Client: My target is leucine-rich repeat-containing protein 51: MDRRLSDHPVPGAPVDFSFKCINSVEDVLLEEPRQGLRPLKRCEDGKLLSQALRLNNNTLTDLKGFGETVEKLLGDPTQLSWIDLSFNDLSTIDSVLTKYPKLSVLNLHSNSIKQLSQVDKMSALPNLKSLTLHGNPVEGERGYRCYVLSVLPQLKTLDFSAVTKQDRVTADVWRRMNVRPRRVSRNKDQ

My starting minibinder is: SKNMTQEEMLAELIRLHLKFVRTWLAKIEDKESAEYKAYKKMYEMLQEAEKSGDKAGALKKIIEEFEGFDESRDMMINVWLLKQNLNFILQ

The two are predicted to dock like this:
């Protein structure tokens, strides 16, 4: 517990819209971010210079408009590396999140995500090192941890726990025993 | 859109943690296990906190009651998350 918590430092000053009763991502454009201990810097055009976005503890049910909102909010969205969407009512993992190739930390704990297949979308994020889904219905699916680790080989931390070599071996064994063998392709297309 | 008051944030935190604990109670098959009994007690204490005139104090009592419960990693994470959110609200 303690080792994992201390091993994941928070990125620079986050753009913080937590605890604001936000039910649509676009509404952040009508808000001021919370003041933290570190000052937020702005470009000359007023957009925020940050790599971290906090949207936790709101009432989001989806991420409609996320891409457009982030473009208006951040000076360089391609630098976005840390997103906290925990404690909302999200039912899916939106593929819009894959537009941020530097995304390293994604907190989705304490939402309403039900389907393991939602995790598949995050395989397009080559730099994703930390994912949380603790406290979602999906955590109760048979083979949850093994499934997630199988589809996300880049992941170093899942649900506040380091991914160990034994975890990877276990997930590999589980995958072979629980996934239908693929037919050998007759085409040379690969 | 408006900033939530401290009282509103505390109420929302209780609501979300009630939702969590319900999820865990539904998934634990052994209703006689120490884990189930701990979550059931936490649920009852969260229900009382929801009605309390001192929500912060009630939440602190919940954290104190369960912070040492090391027989369930999920409980340890849940208590840690509650503590982090409470500290943020009370800062």
């Amino acid at each position: 517990m303690d080792r994992r918590l201390s091993d994941h430092p928070v990125p620079g000053a986050p753009v913080d819209f937590s605890f604001k009763c936000i039910n649509s991502v676009e509404d952040v454009l009508l808000e001021e971010p919370r003041q933290g201990l570190r000052p937020l810097k702005r470009c000359e055009d007023g957009k925020l210079l940050s790599q971290a976005l906090r949207l936790n503890n709101n009432t989001l049910t989806d991420l409609k408009g996320f891409g457009e909102t982030v473009e208006k909010l951040l000076g360089d969205p391609t630098q976005l590396s840390w997103i906290d969407l925990s404690f909302n009512d999200l039912s899916t993992i939106d593929s819009v999140l894959t537009k941020y190739p530097k995304l390293s930390v994604l907190n989705l704990h304490s939402n309403s995500i039900k389907q393991l297949s939602q995790v598949d979308k995050m395989s397009a994020l080559p730099n994703l090192k930390s994912l949380t889904l603790h406290g979602n219905p999906v955590e109760g699916e048979r083979g949850y941890r093994c499934y997630v680790l199988s589809v996300l080989p880049q992941l170093k931390t899942l649900d506040f726990s380091a991914v160990t070599k034994q975890d990877r071996v276990t997930a590999d064994v589980w995958r072979r025993m629980n996934v239908r063998p693929r037919r050998v392709s007759r085409n040379k297309d690969q | 859109s408006k900033n939530m008051t401290q009282e509103e944030m505390l109420a929302e935190l209780i609501r979300l943690h009630l939702k969590f604990v319900r999820t865990w109670l539904a998934k634990i098959e052994d209703k006689e296990s120490a884990e189930y009994k701990a979550y059931k007690k936490m649920y009852e204490m969260l229900q009382e906190a929801e009605k309390s005139g001192d929500k912060a104090g009630a939440l602190k009592k919940i954290i104190e009651e369960f912070e040492g419960f090391d027989e369930s990693r999920d409980m340890m994470i849940n208590v840690w998350l509650l503590k982090q959110n409470l500290n943020f609200i009370l800062q």

How does it sit?

Consultant: Its first and fourth helices lie against target loops bearing Phe19, Phe87, His134 and Phe160. All structures and effects here come from computation, not experiment.

Client: Binder Leu16, in the first helix, rests on target Phe87. Binder Asp74, in the fourth, meets target His134 near Glu139. Does Leu16 to Gln with Asp74 to Leu weaken or strengthen the association?

Consultant: It greatly strengthens the predicted association, and this mutant becomes the parent sequence. Gln16 stays against target Phe87 and hydrogen-bonds to its backbone and to Asn57. Leu74 keeps the target His134 contact without a charge that repels Glu139. Either substitution could explain the gain.

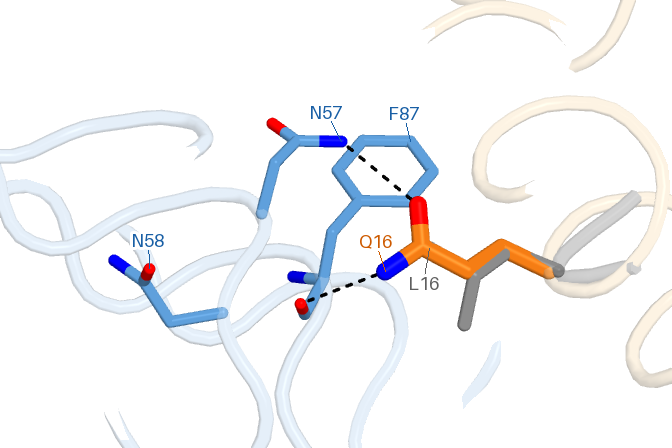
Leu16 to Gln beside target Asn57, Asn58 and Phe87, with the old side chain gray, the new orange and the target's residues blue. Each close-up shows one of several predicted models, with close polar atoms joined by dashes; the text goes by what most predictions agree on, which may be fewer bonds.

Client: Binder Leu13 grazes target Asn57, and binder Arg73 hydrogen-bonds to target Ser161. Is Leu13 to Tyr with Arg73 to Val an upgrade?

Consultant: No, a large predicted downgrade. No reliable pose emerges, so crowding by tyrosine or a lost hydrogen bond are only guesses.

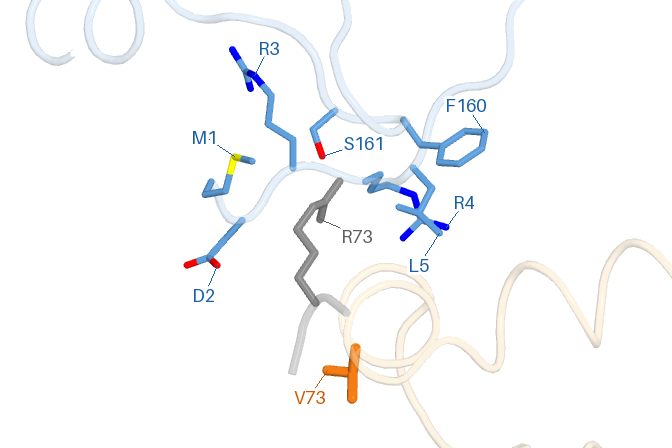
Arg73 to Val, overlaid on the earlier pose, near target Met1 through Leu5 and Ser161.

Client: I'm considering ordering Asn3 to Tyr with Arg73 to Leu. Binder Asn3, in a loop, brushes target Lys20. Is binding better or worse than the parent sequence's?

Consultant: Worse; predicted binding drops sharply, with no trustworthy placement. Leucine cannot keep arginine's bond to target Ser161, though the tyrosine may also contribute.

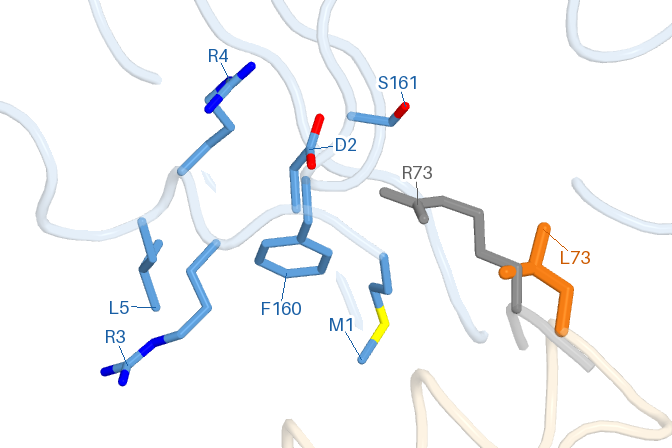
Arg73 to Leu near target Met1 through Leu5, Phe160 and Ser161.

Client: Binder Glu12 skims target Asn58 and Thr59, while binder Leu81 nestles among target Phe87, His109 and Phe160. Does Glu12 to Asp with Leu81 to Glu favour binding or disfavour it?

Consultant: It strongly disfavours it in the model, and the pose is uncertain. Burying a charge among aromatic rings is a plausible cause, but it isn't isolated.

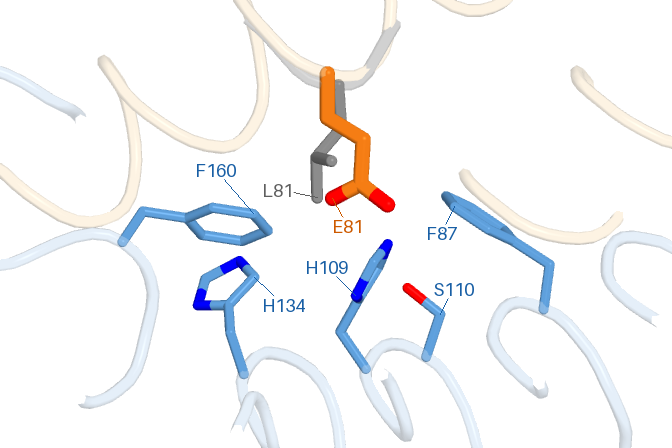
Leu81 to Glu, overlaid on the earlier pose, among target Phe87, His109 and Phe160.

Client: Binder Leu74 and Ile77 both touch target His134, and Ile77 also meets target Phe160. Can you tell me whether Leu74 to Val with Ile77 to Leu improves or worsens binding?

Consultant: Neither; the prediction looks neutral, so the parent sequence stays. Those contacts persist, and Leu77 adds target Leu5. Similar hydrophobic shapes seem acceptable here.

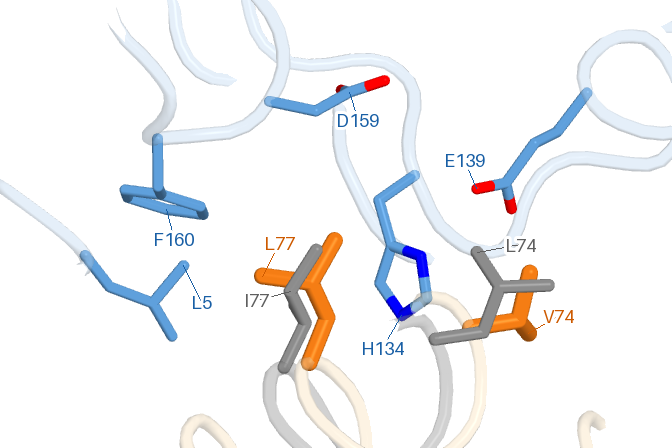
Ile77 to Leu and Leu74 to Val beside target Leu5, His134 and Phe160.

Client: Binder Ser1 and Met76 lightly touch target Glu31 and Leu5, respectively, and binder Asn78 hydrogen-bonds to target His134. Do Ser1 to Met, Met76 to Gln and Asn78 to Tyr together weaken or strengthen association?

Consultant: They are predicted to weaken it greatly. Binder Met1 lies against target Leu30 and Glu31, and binder Phe88 gains target Arg34, but Gln76 and Tyr78 find no lasting partner. Binder residues 77 and 78 both lose target His134, which may explain the drop.

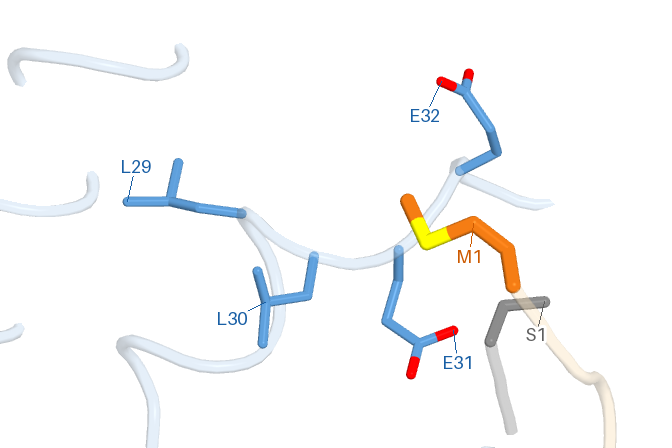
Ser1 to Met beside target Leu30 and Glu31.

Client: Binder Met9 and Ile89 both press against target Phe19. Is Met9 to Glu with Ile89 to Trp an upgrade?

Consultant: No, a large computed downgrade, without a dependable pose. Charge or extra bulk might spoil the packing around that ring.

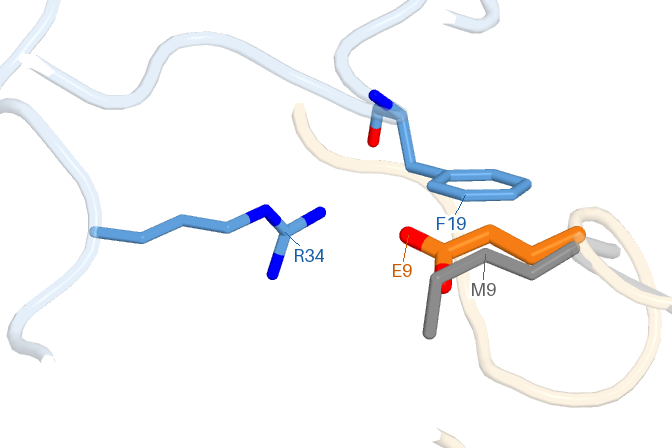
Met9 to Glu, overlaid on the earlier pose, near target Phe19 and Arg34.

Client: Binder Glu12 skims target Asn58 and Thr59, and binder Trp24 just reaches target Glu139. Would Glu12 to Leu with Trp24 to Tyr bind better or worse?

Consultant: Better; predicted binding improves, making this the parent sequence. Tyr24 hydrogen-bonds to target His134, Glu139 and the Gly135 backbone, while Leu12 brushes target Phe19 and Asn57. Binder Leu13 also gains target Phe19, and binder Arg73 gains target Met1 and Asp2. The first helix may fit better, though neither substitution can take sole credit.

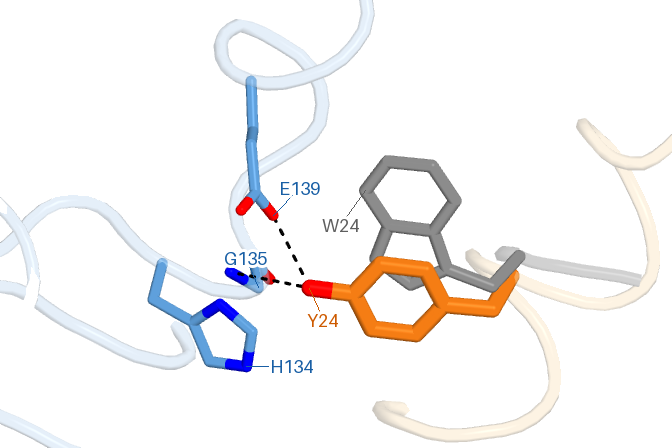
Trp24 to Tyr beside target His134, Gly135 and Glu139.

Client: Binder Lys2 contacts target Lys20, Cys21 and Glu31, and binder Ser72 grazes target Met1. Binder Arg73 hydrogen-bonds to target Ser161 and the backbones of Asp2 and Arg4. Do Lys2 to Met, Ser72 to Asn and Arg73 to Leu favour binding or disfavour it?

Consultant: They disfavour it in the prediction. None of the new residues holds a contact, and binder Asp70 loses its salt bridge to target Arg3. Shedding these polar links probably accounts for the cost.

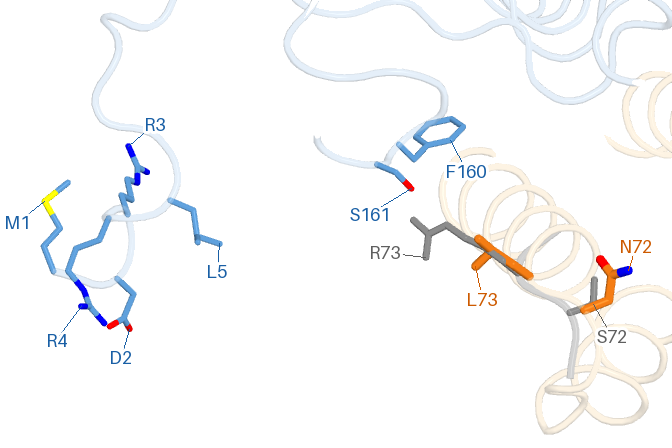
Arg73 to Leu and Ser72 to Asn near target Met1 through Leu5 and Ser161.

Client: Binder Phe20 lies against target Phe87, Ser110, His134 and Gly135. Binder Lys27 skims target Pro137 and Gly140, and binder Leu74 meets target His134. Do Phe20 to Val, Lys27 to Ile and Leu74 to Ala improve or worsen binding?

Consultant: They improve modelled binding and join the parent sequence. Val20 keeps only target Ser110, and Ala74 scarcely reaches target His134, but Ile27 settles on target Glu139 and Gly140. Binder Thr23 gains target Asn136 and Pro137, although the salt bridge to target Arg3 goes. Smaller side chains may let the first helix's far end sit closer.

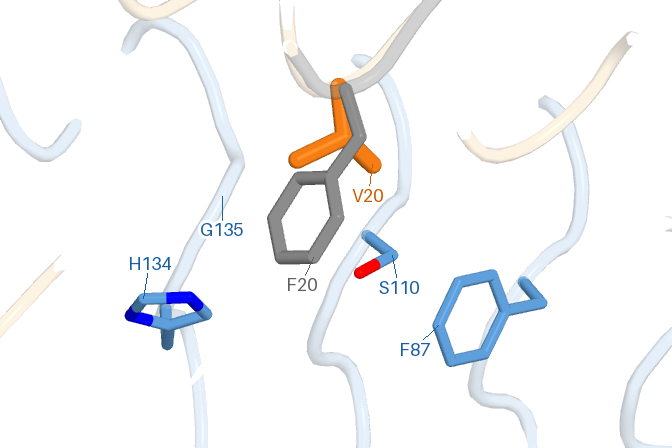
Phe20 to Val among target Phe87, Ser110, His134 and Gly135.

Client: Binder Tyr24 hydrogen-bonds to target His134, Gly135 and Glu139, and binder Arg73 to target Ser161. Does Tyr24 to Phe with Arg73 to Lys weaken or strengthen association?

Consultant: It is predicted to do neither. Phe24 keeps the packing without the hydrogen bonds, suggesting the hydroxyl is dispensable. Lys73 still bonds to target Ser161.

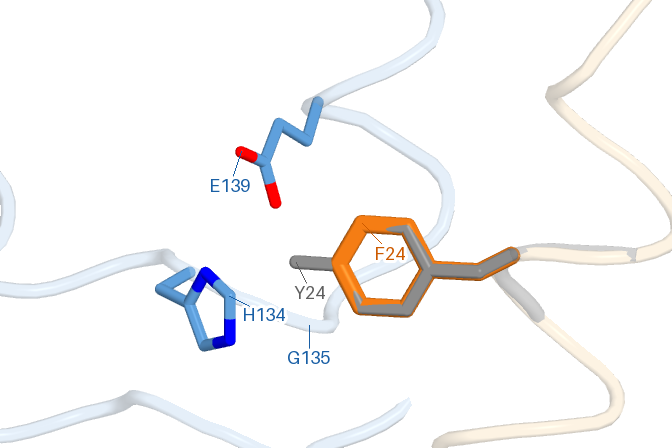
Tyr24 to Phe beside target His134, Gly135 and Glu139.

Client: Binder Glu29, in a loop, brushes target Arg142. Is Glu29 to Asp, again with Arg73 to Lys, an upgrade?

Consultant: No, more of a predicted sidegrade. Asp29 loses that marginal contact, while Lys73 keeps target Ser161. Either long, basic side chain seems to serve.

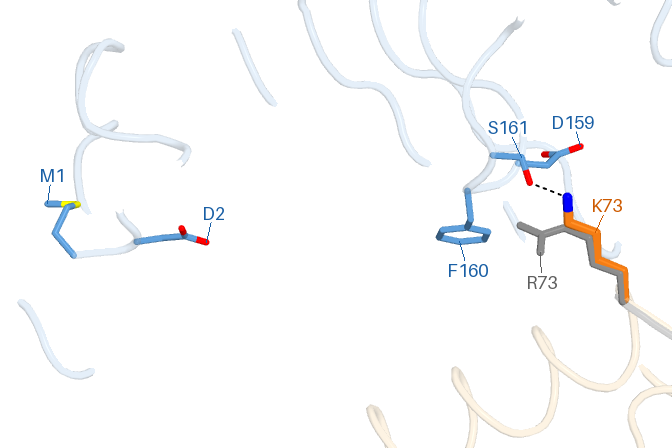
Arg73 to Lys near target Asp159, Phe160 and Ser161.

Client: Binder Val20 touches target Ser110, and binder Tyr24 covers target His134, Gly135 and Glu139. If I order Val20 to His with Tyr24 to Ser, is binding better or worse?

Consultant: Neither; expect about the same. Ser24 disengages and binder Asn78 loses its hydrogen bond, but His20 bonds to target Ser110 and His134, possibly compensating.

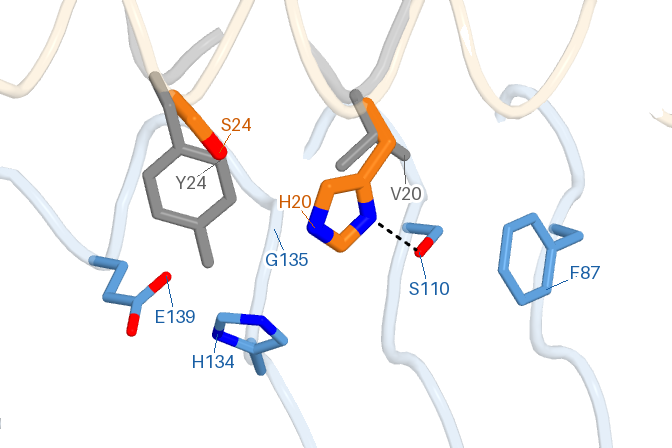
Val20 to His and Tyr24 to Ser near target Ser110, His134 and Glu139.

Client: Binder Trp80 rests on target Arg3 and Phe160, binder Phe88 on target Phe19 and Arg34, and binder Ile89 on target Phe19. Do Trp80 to Ser, Phe88 to Ala and Ile89 to Val favour binding or disfavour it?

Consultant: Neither, it seems from the model. Of these, only Val89 keeps its contact. The contacts don't explain why losing both rings is tolerated.

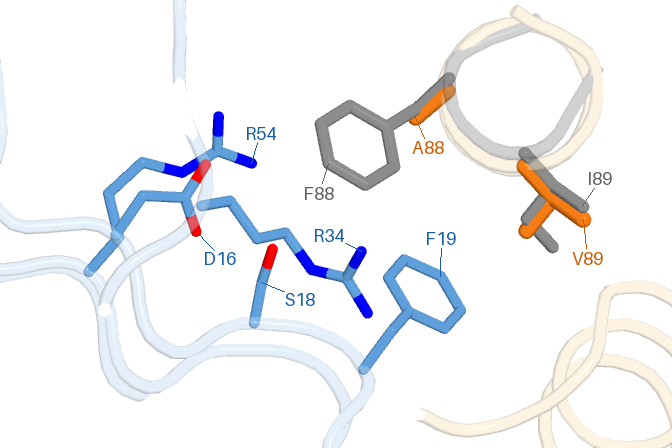
Phe88 to Ala and Ile89 to Val near target Phe19 and Arg34.

Client: Binder Ser1 grazes target Leu30 and Glu31, and binder Trp80 still meets target Arg3 and Phe160. Does Ser1 to Met with Trp80 to Phe improve or worsen binding?

Consultant: Neither; the computed effect looks neutral. Both new residues lack stable partners, while binder Leu81 regains target Phe160. Positions 1 and 80 appear secondary.

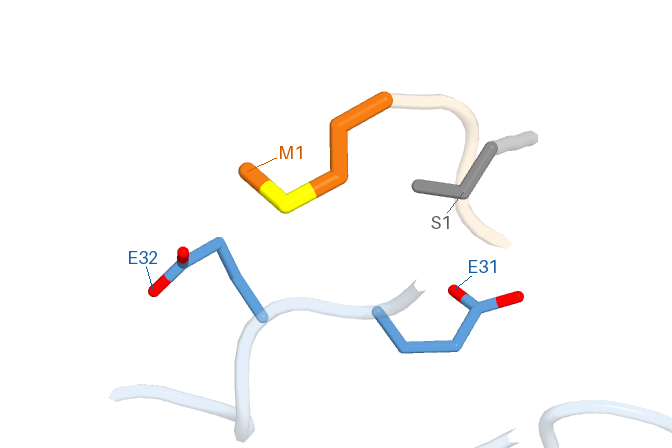
Ser1 to Met near target Glu31 and Glu32, with the old binder overlaid on the new pose.

Client: Binder Tyr24 retains its hydrogen bonds, and binder Phe88 lies on target Phe19 and Arg34. Does Tyr24 to Phe with Phe88 to Tyr weaken or strengthen association?

Consultant: Neither, as modelled. Phe24 again keeps only the packing, and Tyr88 adds hydrogen bonds to target Asp16 and Ser18. These may do little more than replace bonds to water.

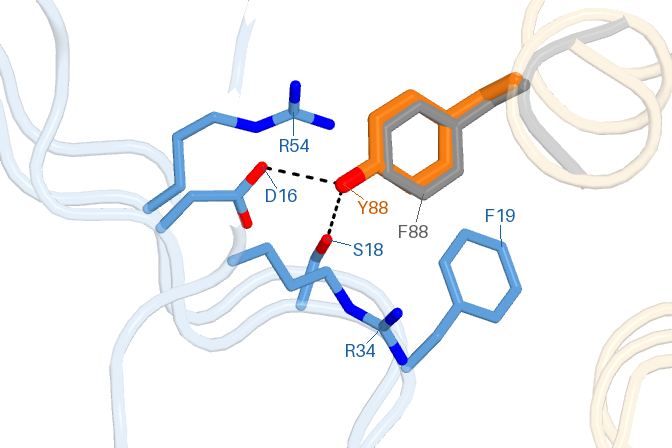
Phe88 to Tyr near target Asp16, Ser18, Phe19 and Arg34.

Client: Which design comes out best?

Consultant: The current parent sequence: SKNMTQEEMLALLIRQHLKVVRTYLAIIEDKESAEYKAYKKMYEMLQEAEKSGDKAGALKKIIEEFEGFDESRAMMINVWLLKQNLNFILQ

It carries Glu12 to Leu, Leu16 to Gln, Phe20 to Val, Trp24 to Tyr, Lys27 to Ile and Asp74 to Ala. It has a confident pose and is predicted to bind far better than the start.

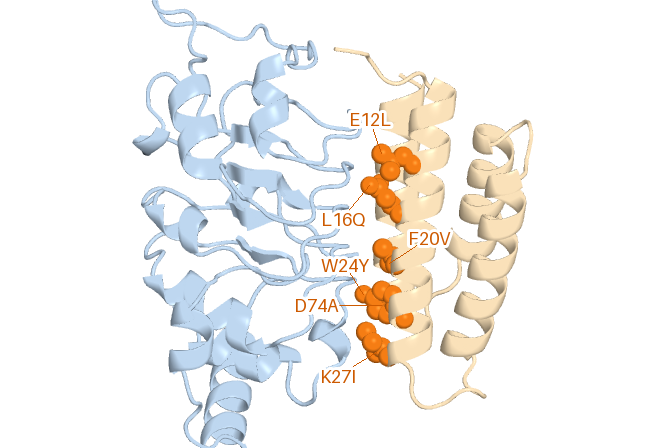
The final complex, with the target pale blue, the binder pale orange and side chains that differ from the start as orange spheres.

Client: So what does this target want from a binder?

Consultant: The predictions favour hydrophobic cover for its aromatic rings: binder Met9, Leu13 and Ile89 around target Phe19, binder Leu81 on target Phe87, and binder Ile77 against target His134 and Phe160. Polar links accompany these, from binder Gln16 to target Asn57, binder Lys19 to target Asp89, and arginine or lysine at binder position 73 to target Ser161.

Elsewhere on the binder, they favour Val20, Ile27 and an uncharged Ala74 together, with tyrosine or phenylalanine at 24. Positions 80 and 88 look tolerant. They argue against acids at 9, 74 or 81, aliphatic residues at 73, and bulky rings at 3, 13, 78 or 89, though each of these cautions rests on substitutions made in combination.